Student: A lone tyrosine stands out among the helices and loops of this site on bacterial large ribosomal subunit protein bL17. What does an antibody Fv need to fit there?

Target: MRHKSSKLGFGKSAAYRKALMRELAASLVLHEKIETTVTKAKALRPYAERLVTLAKVDSVAARRKADRSIARKPALKKLFEVIGPKYKNRPGGYLRIRKTGQRAGDSGEQAIISFV

Starting Fv: VH: QVQLVQSGAEVKKPGASVKVSCKASGYIFVEYDIHWVRQAPGQGLEWMGYINPLNGKTNYHQNFKDRVTMTRDTSISTAYMELSRLRSDDTAVYYCAREFDTDEGSNIMGPWGQGTTVTVSS VL: DIVMSQSPSSLSASVGDRVTITCKSSQSLTGKDKGIKRLAWYQQKPGKSPKLLIYWASKRASGVPDRFSGSGSGTDFTLTISSLQPEDFATYYCQQDLDTVTFGQGTKLEIK

The predicted pose of the binder on its target:
């Protein structure tokens, strides 16, 4: 998305990109598999893997820290109560990206990002 | 794949309001803006504005800004356009369209809804 | 608003013909950001929604046949169909997105 208006100039700001990443992480945790562009999937993978690592130890401090980086309470709950425990004994590499090609009428090359 | 399905045709009297819905599927709804464009019978395309579904922020064309309200409900992946104080020259097909992804951002429109005919007559 | 003027307003052509449609803007459409030419072309068939053909003046959207091409810079842009097919008879619109959004008035392409 790009804003062409001269008023306020709030195009793709760092704040916007962070908010989008918080929502994508929420969708990934809730559905365990999402489809988006290759560029967004590649950015999301390290972001979401840090959240999984954080969620291996469930504490008030860890939940507070993760809450800044993942949207919506149901996603935060699932991150700590399901996803973290599931991958507790895995040292990393919780997510996989599979390219699915370009959809007609959509410029971005698509990918599925999912938990292994 | 990506679909935008709009609500059905409406017949309204002058002075009334109309609210058109646009249900999105096949992609993560908050990723892209939803634009609204209308087309009067036999006429060209007229851009009305967009809503950013991530944060609810809107950008309205000057001609509509005092009569149009664009909203969304992210829980059902649906955008809405409401036009108030209708006049006979608001008779048109109203389209929603998703922002076309260009990595750099744009106000280019990719997938379009099927259109909603709004007729305003006394 | 940036005014977008298309020509011709309508034309008749036969299958196999090469067709050129022009679009002129009231100011340059070269954006400050990476020099992107903020011009798109849409096709609309009667009773149907518009369909994106070309963006950034010259890039084809996915699934658009390569007989469609766009060119131009500054204020002058063209859409070319190299060999008309029966399904190409439609109305074509140019659109700028440098400052808000405006469309050209359209060019209706009819069967001769």
């Amino acid at each position: 998305m790009r804003h062409k208006s001269s008023k306020l100039g709030f195009g793709k700001s760092a704040a916007y990109r962070k908010a989008l990443m918080r929502e994508l992480a929420a969708s990934l945790v809730l559905h365990e598999k999402i489809e988006t562009t290759v560029t967004k999937a590649k950015a999301l993978r390290p972001y979401a893997e840090r959240l999984v690592t954080l969620a291996k130890v469930d504490s008030v401090a860890a939940r507070r820290k993760a809450d800044r980086s993942i949207a919506r309470k149901p996603a935060l709950k699932k991150l700590f109560e399901v996803i973290g425990p599931k991958y507790k004994n895995r040292p990393g590499g919780y997510l996989r990206i599979r390219k699915t090609g370009q959809r007609a009428g959509d410029s971005g090359e698509q990918a599925i990002i999912s938990f292994v | 794949q990506v679909q935008l399905v709009q609500s059905g045709a409406e017949v309204k009297k002058p002075g009334a309001s109309v609210k058109v819905s646009c249900k999105a599927s096949g992609y993560i709804f908050v990723e892209y803006d939803i634009h609204w464009v209308r087309q009067a019978p036999g006429q060209g395309l007229e851009w009305m504005g967009y809503i950013n579904p991530l944060n609810g922020k809107t950008n309205y064309h000057q001609n509509f800004k005092d009569r149009v309200t664009m909203t969304r409900d992210t829980s059902i992946s649906t955008a809405y356009m409401e036009l108030s104080r209708l006049r006979s020259d608001d008779t048109a097909v109203y389209y929603c369209a998703r922002e076309f992804d260009t990595d750099e951002g744009s106000n280019i429109m990719g997938p379009w809804g099927q259109g909603t005919t709004v007729t305003v007559s006394s | 608003d940036i005014v977008m003027s298309q020509s011709p307003s309508s034309l008749s052509a036969s299958v196999g013909d090469r067709v050129t449609i022009t679009c002129k803007s009231s100011q340059s459409l070269t954006g400050k950001d990476k020099g992107i030419k903020r011009l798109a072309w849409y096709q609309q068939k009667p009773g149907k929604s518009p369909k994106l053909l070309i963006y950034w003046a010259s890039k084809r959207a996915s699934g658009v046949p390569d007989r469609f091409s766009g060119s131009g810079s500054g204020t002058d842009f063209t859409l070319t169909i190299s060999s008309l097919q029966p399904e190409d008879f439609a109305t074509y619109y140019c659109q700028q997105d440098l400052d808000t959004v405006t469309f050209g008035q359209g060019t209706k392409l009819e069967i001769k």

Tutor: All structures and binding effects here are computer predictions, not measurements. Numbering runs sequentially along each chain, without an antibody scheme. Each candidate mutates the template, the best design so far.

Student: Is heavy-chain Gly105 to Asp with Ser106 to Ala an upgrade or a downgrade?

Tutor: Neither; a predicted sideways move. In a shifted pose, Asp105 forms a salt bridge with target Lys12, which glycine only grazes, while position 106 stays peripheral. The template stands.

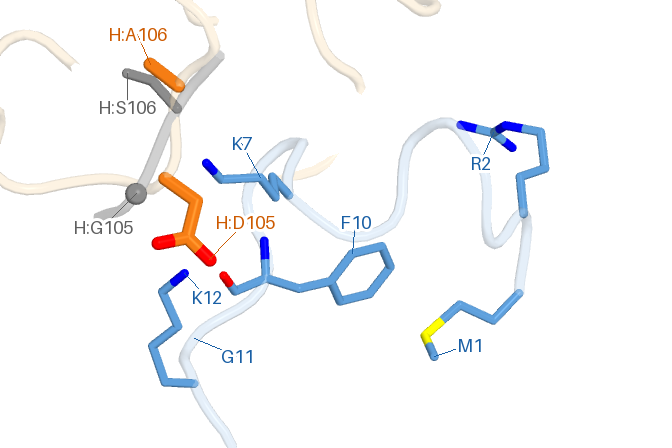
Heavy-chain Gly105 to Asp and Ser106 to Ala (old side chains gray, new orange), with target Met1, Lys7 and Lys12 in blue. Throughout, dashed lines are the polar contacts of just the one model drawn; the text counts only contacts that most of the models share.

Student: Is heavy-chain Asp33 to Trp with Gly105 to Ile neutral for binding?

Tutor: No, it's predicted to be very detrimental. The template's Asp33 rests against target Met1, with Gly105 close by. Two bulkier residues may crowd that area, but no reliable pose emerges to confirm it.

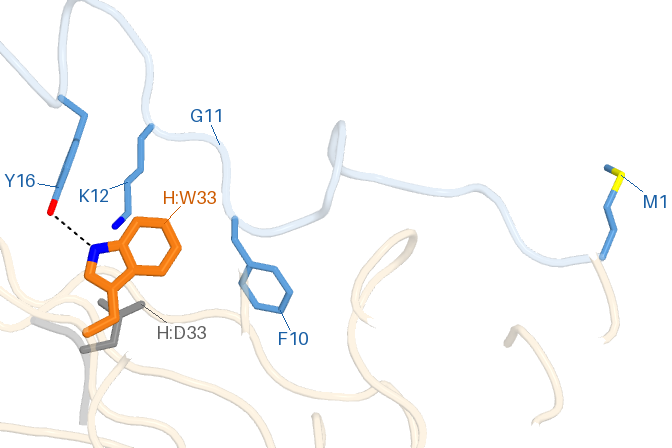
Heavy-chain Asp33 to Trp, with target Met1, Lys12 and Tyr16.

Student: Is heavy-chain Asn52 to Phe with Phe100 to Val worse than the template?

Tutor: Yes, far worse in the prediction, with no dependable pose. Asn52 ordinarily meets target Tyr16, and Phe100 covers the target's Gly105–Ser107 loop. Added bulk at one contact or lost coverage at the other could be responsible.

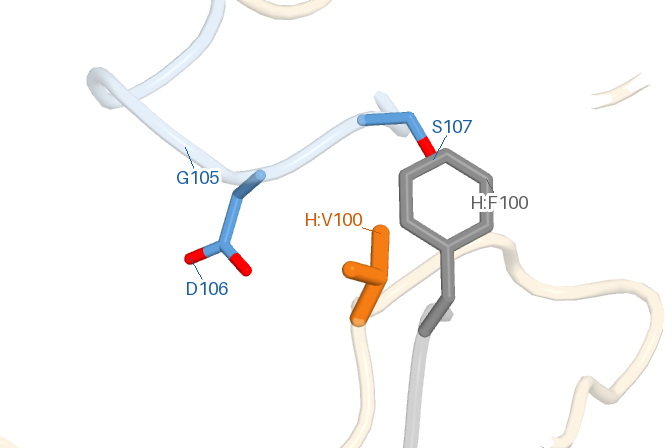
Heavy-chain Phe100 to Val, with target Gly105, Asp106 and Ser107.

Student: Upgrade or downgrade: heavy-chain Ile28 to Val with Gly105 to Asp?

Tutor: A predicted upgrade, and both mutations enter the template. The pose shifts, and Val28 keeps isoleucine's hydrophobic contacts with target Leu24 and Ile34 while adding Ser27. Asp105 pairs with target Lys12, and its backbone hydrogen-bonds to target Ser6. Asp105 also appears in the earlier tie, so its accompanying mutation seems to matter.

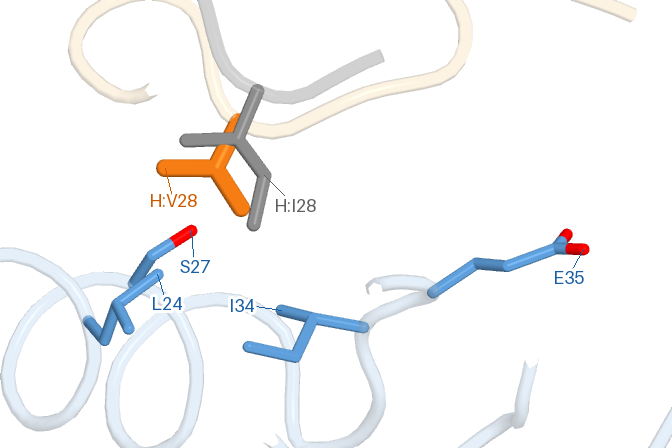
Heavy-chain Ile28 to Val, with target Leu24, Ser27 and Ile34.

Student: Is heavy-chain Glu31 to Ala with Asp105 to Pro neutral?

Tutor: No, it's computed to be severely detrimental, and the pose is uncertain. Glu31 normally hydrogen-bonds to target Thr36 and pairs with Lys40, while Asp105 pairs with target Lys12. Removing both acids probably costs those salt bridges.

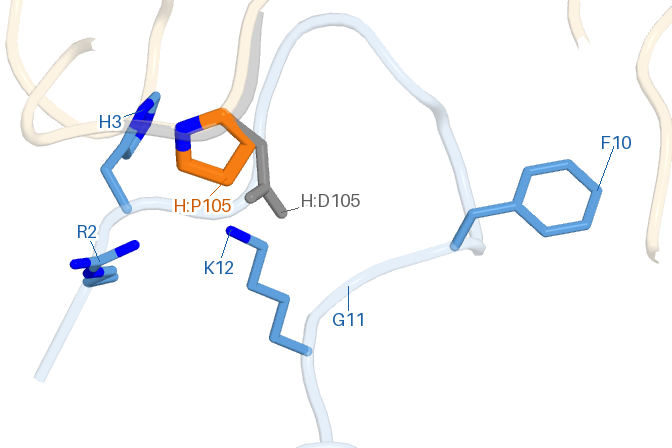
Heavy-chain Asp105 to Pro, overlaid on the earlier design's pose, with target Phe10, Gly11 and Lys12.

Student: Does heavy-chain Asp103 to Arg with light-chain Asp99 to Ser fare worse?

Tutor: Yes, predicted binding is much worse. Both aspartates only brush the target, and Ser99 makes no lasting contact. Arg103 reaches target Asp106 but approaches the target's own Arg103, suggesting repulsion. The pose shifts, and salt bridges to target Lys7 and Asp106 disappear.

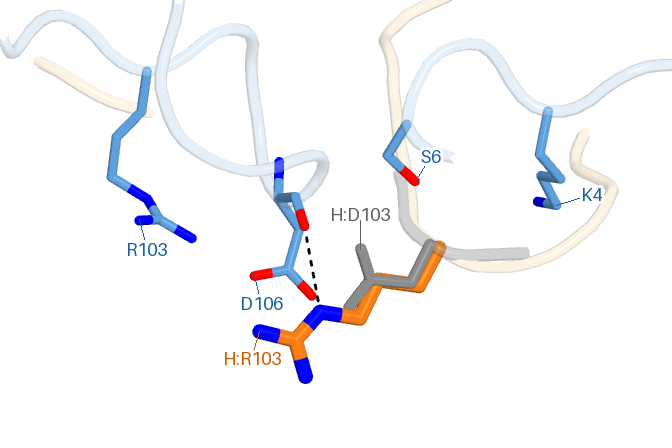
Heavy-chain Asp103 to Arg, the old binder overlaid on the new pose, with target Arg103 and Asp106.

Student: Is heavy-chain Leu54 to Ala with Asp105 to Ile a step up or down?

Tutor: A large predicted step down, without a trustworthy pose. Leu54 lies along the target helix at Tyr16, Ala19, Leu20 and Glu23. Alanine probably cannot cover that surface, and isoleucine cannot replace Asp105's salt bridge.

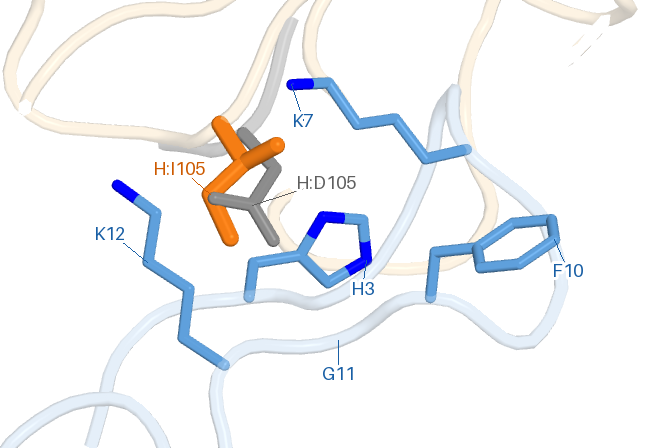
Heavy-chain Asp105 to Ile, overlaid on the earlier design's pose, with target Lys7, Phe10 and Lys12.

Student: Is heavy-chain Asn107 to Gly with light-chain Thr100 to Gly neutral?

Tutor: No, it's predicted to be beneficial, and both glycines join the template. Position 107 gives up its hydrogen bond to target Ser6, but light-chain position 100, previously unengaged, bonds backbone to backbone with target Leu8. In the shifted pose, heavy-chain His35 and Trp47 meet target Phe10 and Leu8 respectively, though salt bridges to target Lys7 go. Removing side chains may let this target loop settle closer.

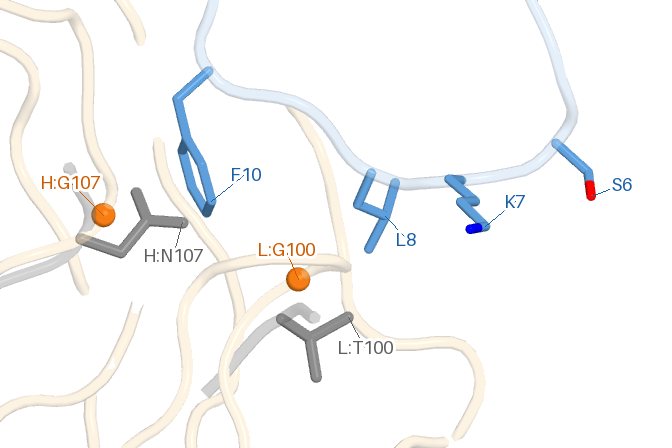
Heavy-chain Asn107 to Gly and light-chain Thr100 to Gly, with target Ser6, Leu8 and Phe10.

Student: Is heavy-chain Tyr32 to Trp with light-chain Asp97 to Pro worse than that template?

Tutor: Yes, far worse as modelled. Either ring just skims target Thr37 and Lys40, while proline loses a faint contact with target Phe10. The new heavy-chain His35 and Trp47 contacts vanish, perhaps through an indirect change in loop shape.

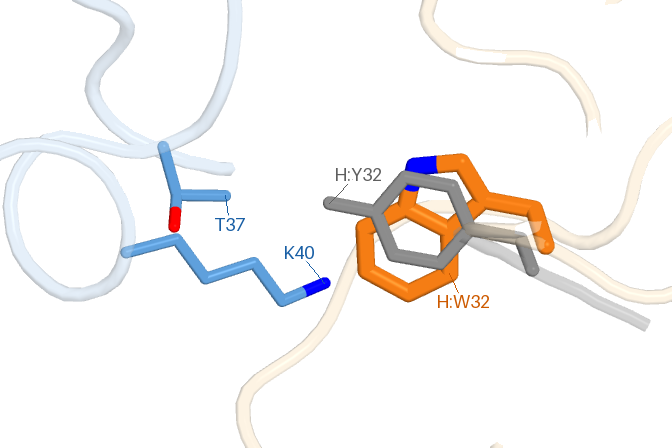
Heavy-chain Tyr32 to Trp, with target Thr37 and Lys40.

Student: Is heavy-chain Arg98 to Asp with light-chain Ser62 to Lys an upgrade or a downgrade?

Tutor: A predicted downgrade. Lys62 trades serine's hydrogen bond to target Gln102 for a salt bridge with target Glu109. Asp98 escapes arginine's like-charge encounter with target Arg103 but loses the bridge to target Asp106, which may matter more.

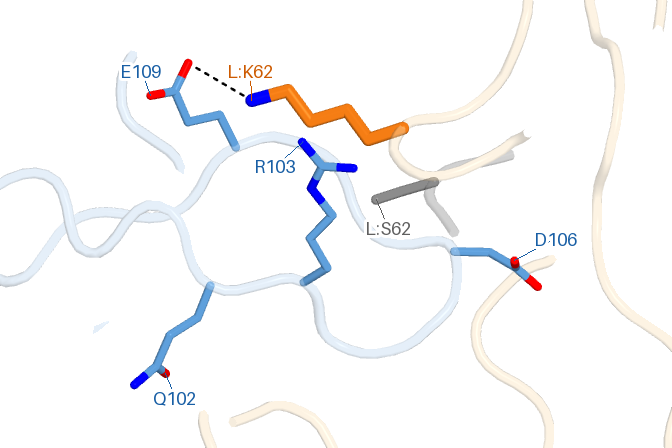
Light-chain Ser62 to Lys, with target Gln102 and Glu109.

Student: Is heavy-chain Asn52 to Val with Glu99 to Arg a neutral change?

Tutor: No, it's computed to be beneficial, so the template takes both. Val52 sits against target Lys12 and Tyr16, which asparagine hardly reaches in the preceding template. Arg99 forfeits glutamate's salt bridge to that lysine. Better nonpolar packing plausibly outweighs the loss, though neither mutation is tested alone.

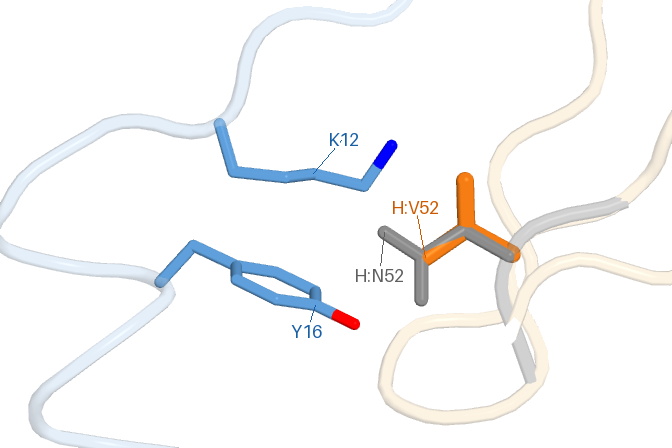
Heavy-chain Asn52 to Val, with target Lys12 and Tyr16.

Student: Is heavy-chain Ser106 to Trp with light-chain Asp99 to His worse at binding?

Tutor: Yes, it is predicted to be worse. Ser106 only grazes target Phe10, but Asp99 by now lies against target Lys7 and hydrogen-bonds to the Leu8 backbone. Neither replacement holds a contact, and heavy-chain contacts along that target loop also fall away.

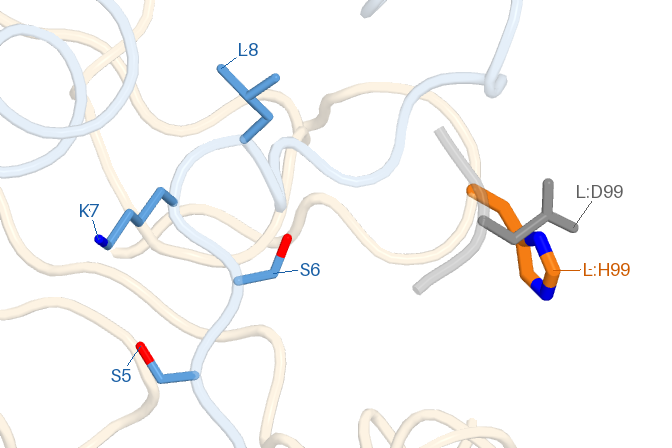
Light-chain Asp99 to His, with target Lys7 and Leu8.

Student: Upgrade or downgrade: heavy-chain Tyr27 to Asn with Arg98 to Phe?

Tutor: A large predicted downgrade. Asn27 meets target Glu35 more fully than tyrosine does, but Phe98 loses the bridge to target Asp106, and contacts with target Ile34 and Lys40 are lost elsewhere. Both candidates replacing Arg98 decline, suggesting its bridge is valuable.

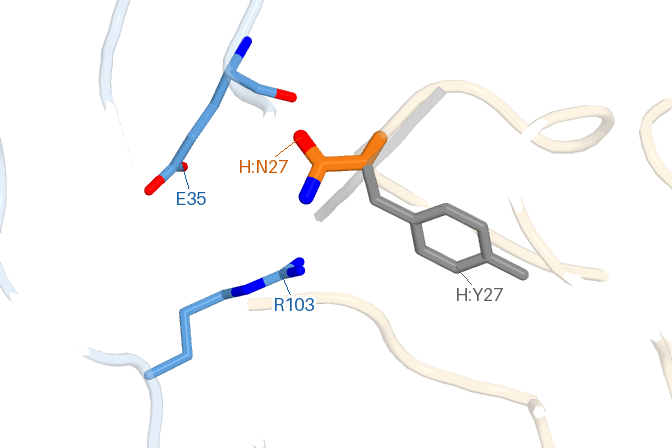
Heavy-chain Tyr27 to Asn, with target Glu35 and Arg103.

Student: Is heavy-chain Asp101 to Glu with light-chain Ser62 to Val neutral?

Tutor: Yes, about neutral in the prediction, so the template stays. The longer Glu101 keeps its backbone bond to target Ser107 and adds a salt bridge with target Lys40. Val62 lies against target Gln102–Ala104 but loses serine's hydrogen bonds. Gain and loss may cancel.

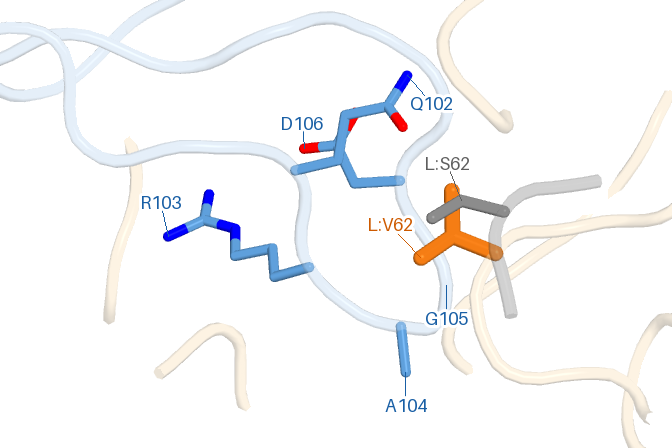
Light-chain Ser62 to Val, with target Gln102, Arg103 and Ala104.

Student: Is heavy-chain Val28 to Ala with Gly107 to Ser worse than the template?

Tutor: Yes, far worse by prediction. Ala28 loses valine's contacts with target Ser27 and Ile34 and scarcely reaches Leu24, probably leaving that patch underfilled. The binder's Ser107 also loses glycine's slight touch on target Phe10.

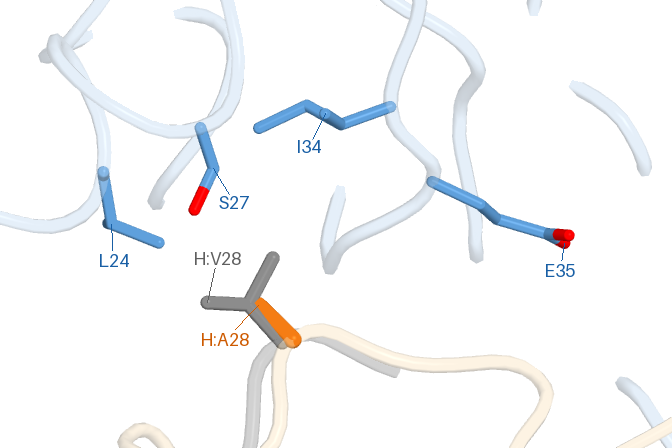
Heavy-chain Val28 to Ala, with target Leu24, Ser27 and Ile34.

Student: Which design comes out best overall?

Tutor: The one carrying heavy-chain Ile28 to Val, Asn52 to Val, Glu99 to Arg, Gly105 to Asp and Asn107 to Gly, plus light-chain Thr100 to Gly. Its predicted binding is far better than the starting design's, and its interface is modelled with confidence.

Final Fv: VH: QVQLVQSGAEVKKPGASVKVSCKASGYVFVEYDIHWVRQAPGQGLEWMGYIVPLNGKTNYHQNFKDRVTMTRDTSISTAYMELSRLRSDDTAVYYCARRFDTDEDSGIMGPWGQGTTVTVSS VL: DIVMSQSPSSLSASVGDRVTITCKSSQSLTGKDKGIKRLAWYQQKPGKSPKLLIYWASKRASGVPDRFSGSGSGTDFTLTISSLQPEDFATYYCQQDLDGVTFGQGTKLEIK

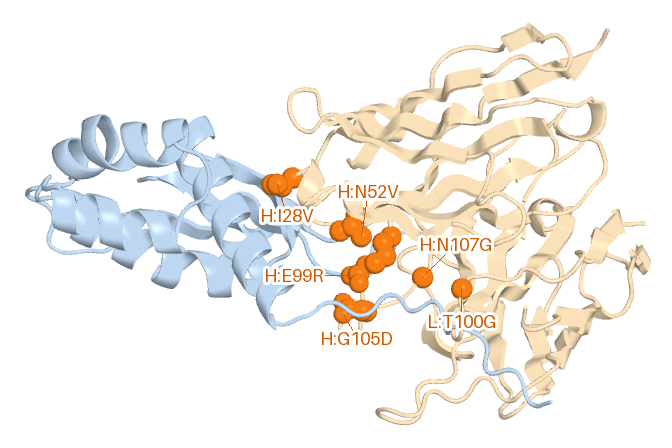
The final complex, target pale blue and binder pale orange, with side chains that differ from the start as orange spheres.

Student: So what does this target want from a binder?

Tutor: With mutations always paired, single-position lessons are inferences. On the heavy chain, the predictions favor medium-sized hydrophobic residues, Val28, Val52 and Leu54, along the target helix bearing Tyr16 and Leu24. They favor acids facing basic residues: heavy-chain Glu31, Asp33 and Asp105 end up paired with target Lys40, Lys12 and Arg17 respectively. The target loop around Asp106 appears to suit the positive charge of heavy-chain Arg98 and the ring of Phe100. Near target Leu8 and Phe10, the preference is for glycines at heavy-chain 107 and light-chain 100, with light-chain Asp99 as a hydrogen-bond acceptor. The predictions argue against trimming the hydrophobic anchors to alanine, replacing those charged partners with nonpolar residues, or placing another arginine beside target Arg103.